# An antibody Fv against a Sporosarcina DUF4351 protein

How does an antibody grip a helical surface that mixes greasy side chains with charged ones? Covering hydrocarbon releases water favorably, but a buried polar group needs a new partner. That is the problem posed by this site on a DUF4351 domain-containing protein from Sporosarcina.

Target: MTLADQWREEGLQKGIEKGKQIGKEEALAEVAANQLTERFGKLPVDIKDAIMRADSIALGLLLSNIFRYESVEDVWKYIQ

Starting design: VH: QVQLVQSGAEVKKPGASVKVSCKASGYTLTIPGITWVRQAPGQGLEWMGWIFSIIGLTNYAQRLQGRVTMTTDTSTSTAYMELRSLRSDDTAVYYCARITLDEEKGYVPKFGPWGQGTLVTVSS VL: DIQMTQSPSSLSASVGDRVTITCRASQSIRNKLNWYQQKPGKAPKLLISAASSLQSGVPSRFSGSGSGTDFTLTISSLQPDDFATYYCQQYYHFGHTFGQGTKLEIK

Nothing here is measured: every structure is modelled, and every effect on binding is judged from a computed assessment of the interface. Numbering runs sequentially along each chain. Binder residues carry VH or VL, and unprefixed residues are the target's. Each round modifies the reference, the best design so far.

## VH p.Ile99Thr/p.Thr100Ile

Q: What happens when two CDR-H3 neighbors trade side chains?

A: The variant is predicted to bind far more weakly. Originally VH Ile99 rests against Ile57, while VH Thr100 grazes Leu61. Putting a hydroxyl beside greasy Ile57 may be costly, but the variant has no reliable pose to confirm this.

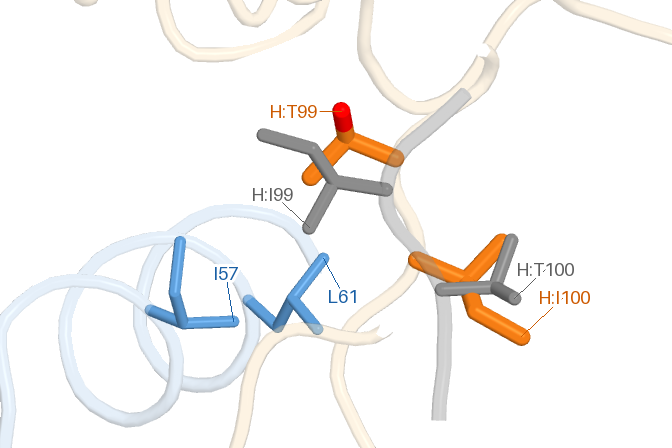
VH p.Ile99Thr/p.Thr100Ile laid onto the earlier pose near Ile57 and Leu61, with old side chains gray, new ones orange and target residues blue. Dashes in these pictures mark polar contacts in a single prediction; the text counts only contacts that most of the models share.

## VH p.Leu29Ser/p.Ile31Thr and VL p.Tyr92Gly

Q: How do a more polar CDR-H1 and a trimmed CDR-L3 fare?

A: The design is superior by the score and becomes the reference. Neither old VH residue holds a steady contact; now VH Ser29 brushes Arg68, and VH Thr31 meets Ser64 and makes a backbone hydrogen bond to Asn65. Small polar residues plausibly suit this polar edge. VL position 92 gives up Asp55 packing and a backbone bond with Ser56, and VL Arg30 leaves the like-charged Arg53. No single substitution can be credited.

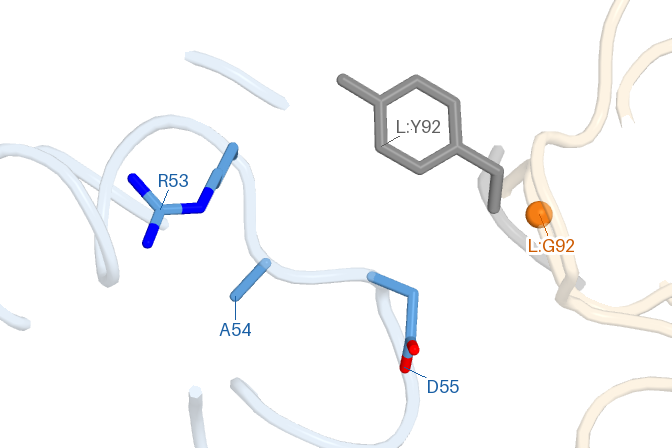
VL p.Tyr92Gly near Arg53, Ala54 and Asp55.

## VH p.Leu101Pro

Q: What does a proline do here in CDR-H3?

A: Tighter binding is predicted, and the proline stays. Both residues lie against Leu61 and Tyr78, while VH Phe52 regains a contact with Ile57 lost in the previous round. Proline restricts the backbone and may favor a useful loop shape.

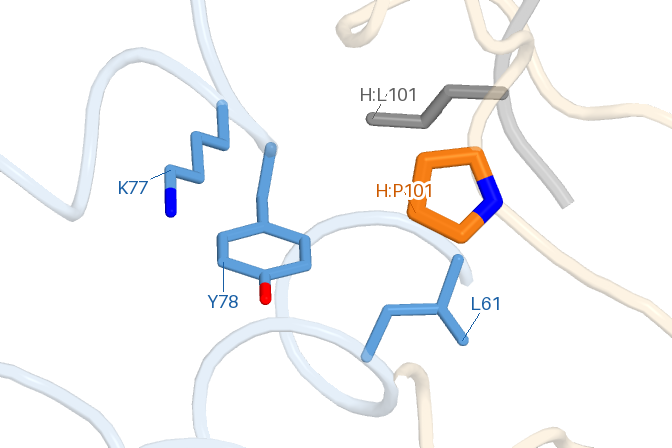
VH p.Leu101Pro with Leu61, Lys77 and Tyr78.

## VH p.Ile54Ala/p.Tyr107Gly

Q: What follows from shrinking side chains in CDR-H2 and CDR-H3?

A: This pair is predicted to bind more tightly and is carried forward. VH Ala54 settles against Ser64, which the isoleucine only skims. VH Tyr107 leans on Ile79 and Gln80, whereas glycine lightly touches Lys77 through Gln80. Less bulk may let either loop approach more closely.

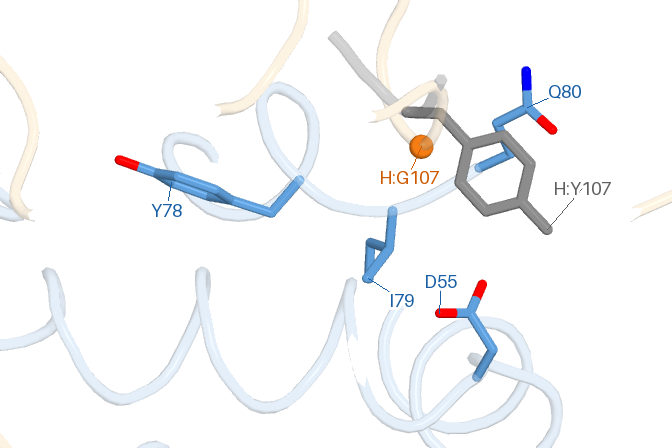
VH p.Tyr107Gly with Tyr78, Ile79 and Gln80.

## VH p.Phe52Leu/p.Leu57Tyr

Q: Suppose CDR-H2 carries its aromatic ring at a different position?

A: The result is inferior by the score. VH Phe52 spans Ile57, Gly60 and Leu61, but leucine reaches only Gly60. VH Tyr57 trades leucine's packing on Leu12 and Leu28 for a glancing touch on Lys24. Both positions lose hydrophobic contact, a likely cause.

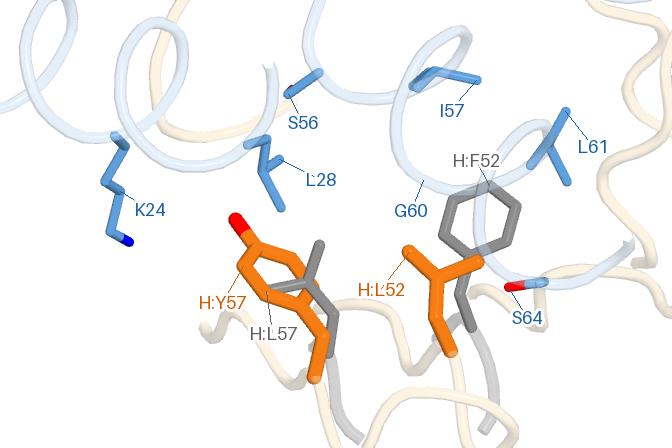
VH p.Phe52Leu/p.Leu57Tyr with Lys24, Leu28, Ile57, Gly60 and Leu61.

## VL p.Gln55Leu/p.His96Leu

Q: What about leucines in CDR-L2 and CDR-L3?

A: Predicted binding tightens, giving a new reference. VL position 55 has no steady contact either way. VL Leu96 replaces histidine against Ile57, plausibly a better match of hydrocarbon to hydrocarbon, though it is not tested alone. VH Trp50 also reaches Ile57, and VL His93 and VL Phe94 gain backbone hydrogen bonds to Ser56.

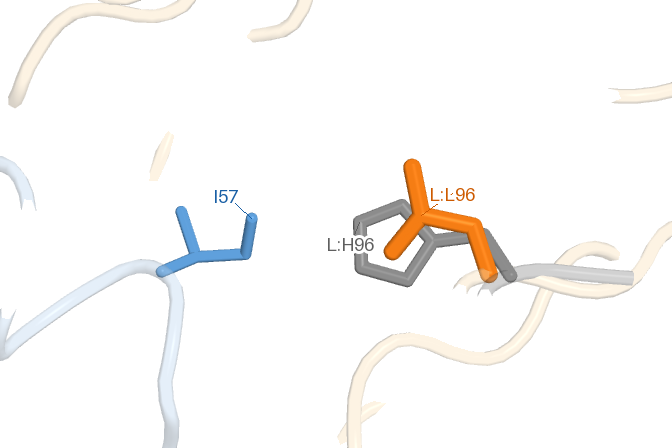
VL p.His96Leu beside Ile57.

## VL p.Tyr91Phe

Q: Does this CDR-L3 hydroxyl matter?

A: The score is essentially unchanged, so the reference stands. Either ring sits against Asp55 and Ile57, suggesting that the hydroxyl contributes little.

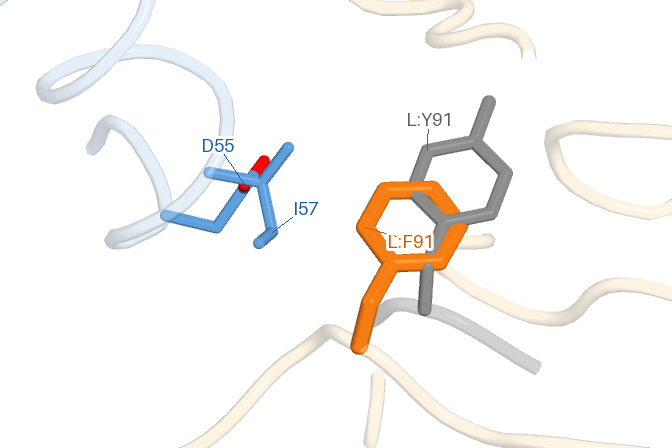
VL p.Tyr91Phe with Asp55 and Ile57.

## VH p.Glu103Ala/p.Gly107Leu

Q: How does a more hydrophobic CDR-H3 perform?

A: It is predicted to bind more weakly. VH position 103 loses its faint touch on the oppositely charged Lys77. VH Leu107 packs against Trp76, Lys77 and Gln80, but glycine's backbone-to-backbone hydrogen bond with Lys77 disappears. The added packing apparently fails to repay these polar losses.

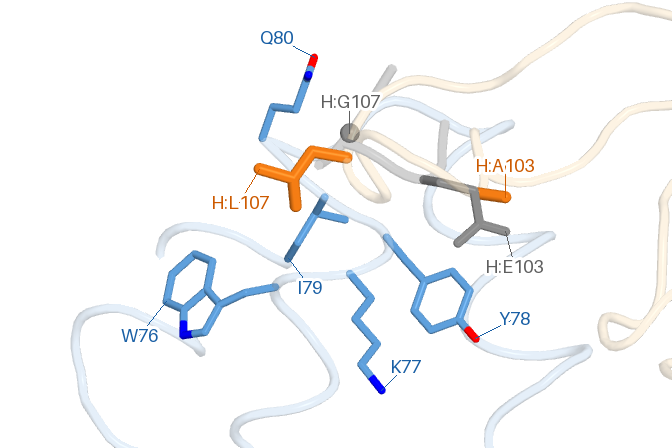
VH p.Glu103Ala/p.Gly107Leu with Trp76, Lys77 and Gln80.

## VH p.Ile55Leu and VL p.Arg30Leu/p.Tyr91Gly

Q: What comes of altering CDR-H2, CDR-L1 and CDR-L3 together?

A: Weaker binding is predicted. VH position 55 keeps Leu63 but exchanges Leu12 for Gly60. VL Leu30 cannot make the hydrogen bond that arginine now donates to the Arg53 backbone, and VL Gly91 scarcely reaches Asp55 and Ile57, which the ring covers. Any of these could contribute.

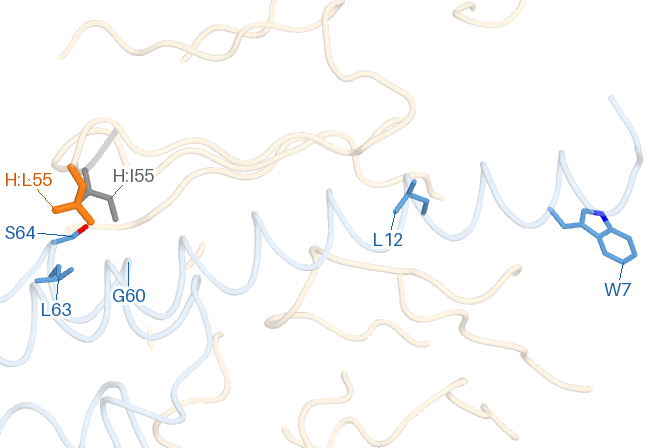
VH p.Ile55Leu with Leu12, Gly60 and Leu63.

## VH p.Ser29Thr/p.Thr100Ser

Q: What if CDR-H1 gains a methyl group and CDR-H3 loses one?

A: The score hardly moves, and neither substitution is kept. Before and after, VH position 29 just brushes Arg68 and VH position 100 just brushes Leu61, so these methyls probably have little to bury.

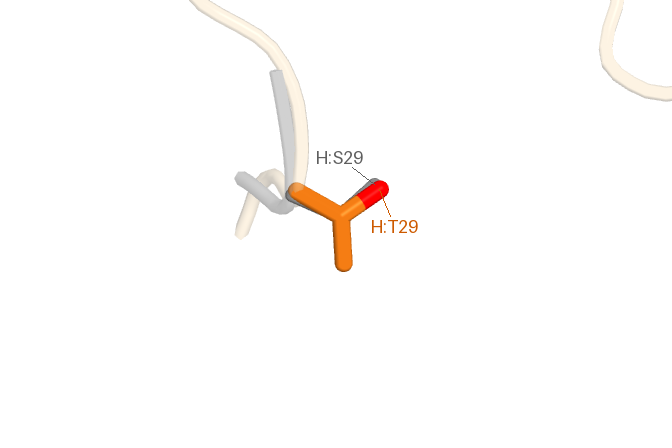
VH p.Ser29Thr, with no target residue close enough to draw.

## VH p.Pro101Leu and VL p.Tyr91Ala

Q: How does restoring the CDR-H3 leucine combine with a CDR-L3 alanine?

A: The combination is far inferior by the score. VH Pro101 contacts Leu61, Lys77 and Tyr78, while leucine retains only Tyr78. VL Ala91 loses Ile57 and barely meets Asp55, and neighboring VL contacts with Arg53, Asp55 and Ser56 vanish. The ring may brace this whole region, though leucine's earlier showing suggests shared blame.

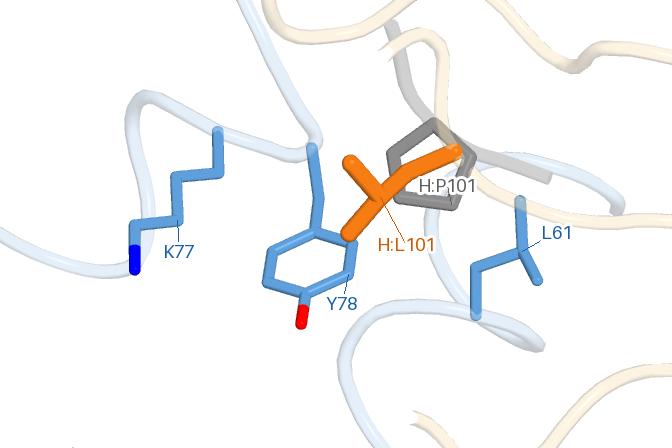
VH p.Pro101Leu with Leu61, Lys77 and Tyr78.

## VH p.Phe52Tyr/p.Leu57Lys

Q: What do a hydroxyl and a charge bring to CDR-H2?

A: The variant is predicted to bind more weakly. VH Tyr52 keeps Gly60 and Leu61 but replaces packing on Ile57 with a hydrogen bond to its backbone. VH Lys57 holds Leu28 and loses Leu12 and Gln13. Polar groups seem poorly suited to this greasy patch.

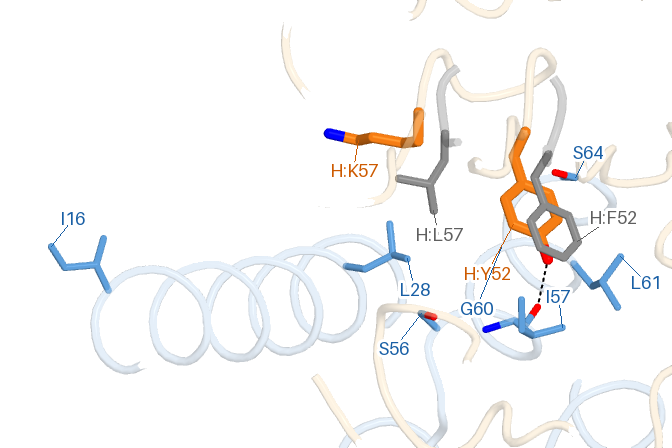
VH p.Phe52Tyr/p.Leu57Lys with Leu28, Ile57, Gly60 and Leu61.

## VH p.Phe52Leu

Q: What does this CDR-H2 substitution do alone?

A: Predicted binding is much weaker. Leucine again keeps Gly60 and loses Ile57 and Leu61, and nearby hydrophobic contacts also drop away. Here the effect belongs to one position. Gly60 has no side chain, so it probably leaves a shallow surface that a broad ring covers well.

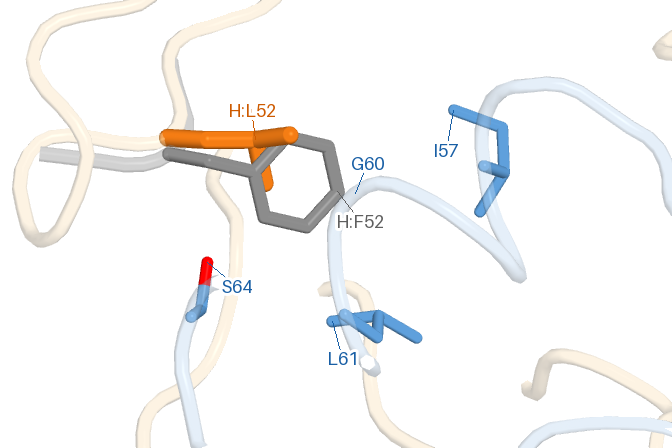
VH p.Phe52Leu with Ile57, Gly60 and Leu61.

## VH p.Pro101Asn and VL p.Leu96Asn

Q: What happens with an amide in each CDR3?

A: The design scores about level with the reference, which remains. VH Asn101 loses Leu61, keeps Tyr78 and hydrogen-bonds to the Lys77 backbone. VL Asn96 only grazes Ile57, and the VL backbone bonds to Ser56 go. The new bond may compensate, but the contacts do not fully explain the tie.

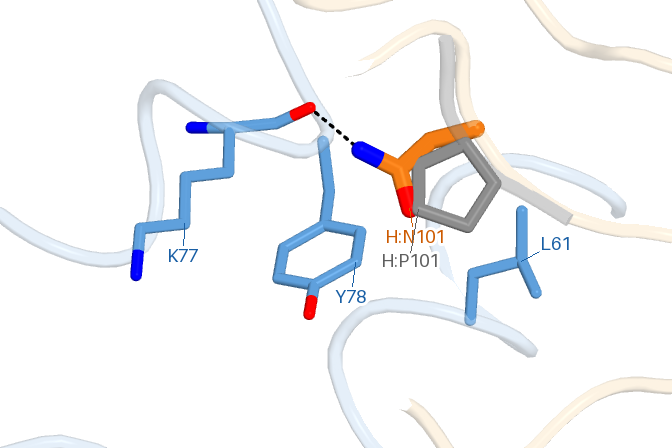
VH p.Pro101Asn with Leu61, Lys77 and Tyr78.

## VH p.Gly106Ala/p.Gly107Tyr

Q: What if both CDR-H3 glycines acquire side chains?

A: This design is predicted to bind far more weakly. VH Ala106 trades a backbone bond to Gln80 for one with Lys77 and touches Lys77 and Tyr78. VH Tyr107 keeps the Lys77 bond and adds packing from Tyr78 to Gln80. Elsewhere, VH Phe111 loses Ile57 and VL His93 loses Ser56, so the bulk may displace the binder or strain the loop.

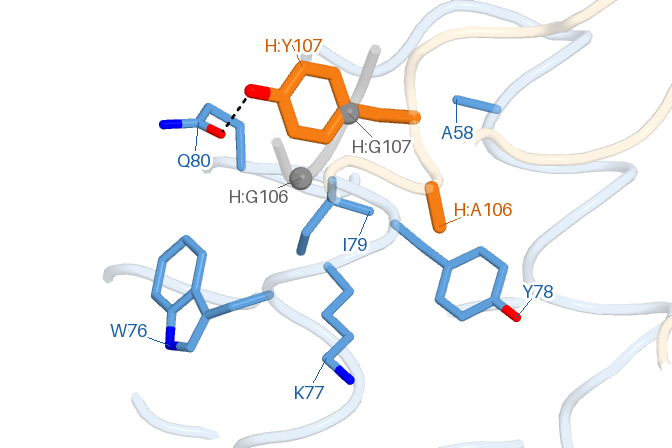
VH p.Gly106Ala/p.Gly107Tyr with Lys77, Tyr78, Ile79 and Gln80.

## What this target wants

The best design is the reference established by VL p.Gln55Leu/p.His96Leu. It also carries VH p.Leu29Ser/p.Ile31Thr/p.Ile54Ala/p.Leu101Pro/p.Tyr107Gly and VL p.Tyr92Gly. It has a confidently modelled interface and is predicted to bind far more tightly than the start.

Final design: VH: QVQLVQSGAEVKKPGASVKVSCKASGYTSTTPGITWVRQAPGQGLEWMGWIFSAIGLTNYAQRLQGRVTMTTDTSTSTAYMELRSLRSDDTAVYYCARITPDEEKGGVPKFGPWGQGTLVTVSS VL: DIQMTQSPSSLSASVGDRVTITCRASQSIRNKLNWYQQKPGKAPKLLISAASSLLSGVPSRFSGSGSGTDFTLTISSLQPDDFATYYCQQYGHFGLTFGQGTKLEIK

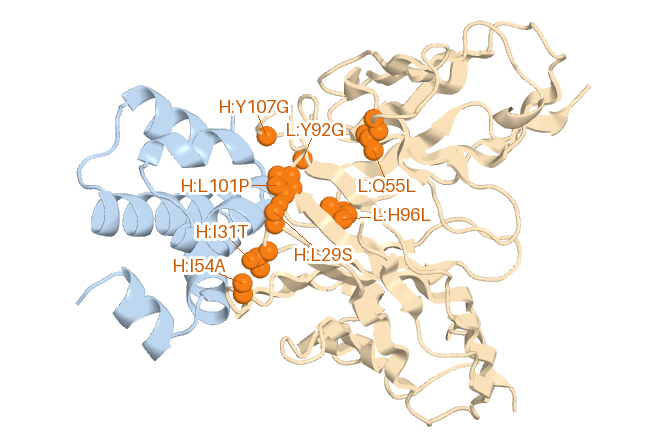
The final complex, with the target pale blue, the binder pale orange and side chains that differ from the start as orange spheres.

The predictions favor a hydrophobic enclosure around Ile57, built from Trp50, Phe52, Ile99, Pro109 and Phe111 of VH and Tyr91 and Leu96 of VL. The clearest preference is phenylalanine at VH 52, spanning Gly60 and Leu61. VL 91 appears to need a ring, with or without a hydroxyl, and VH 57 favors leucine against Leu12 and Leu28. Proline beats leucine at VH 101, although paired asparagines there and at VL 96 are tolerated.

Around this core, the favored design uses small residues near Ser64, glycines at VH 106 and 107 whose backbones bond to Gln80 and Lys77, and a salt bridge from VL Lys32 to Asp55. The predictions argue against shrinking the rings at VH 52 and VL 91 and, on evidence from paired substitutions, against polar replacements at VH 57 or 99 and added bulk at the glycines.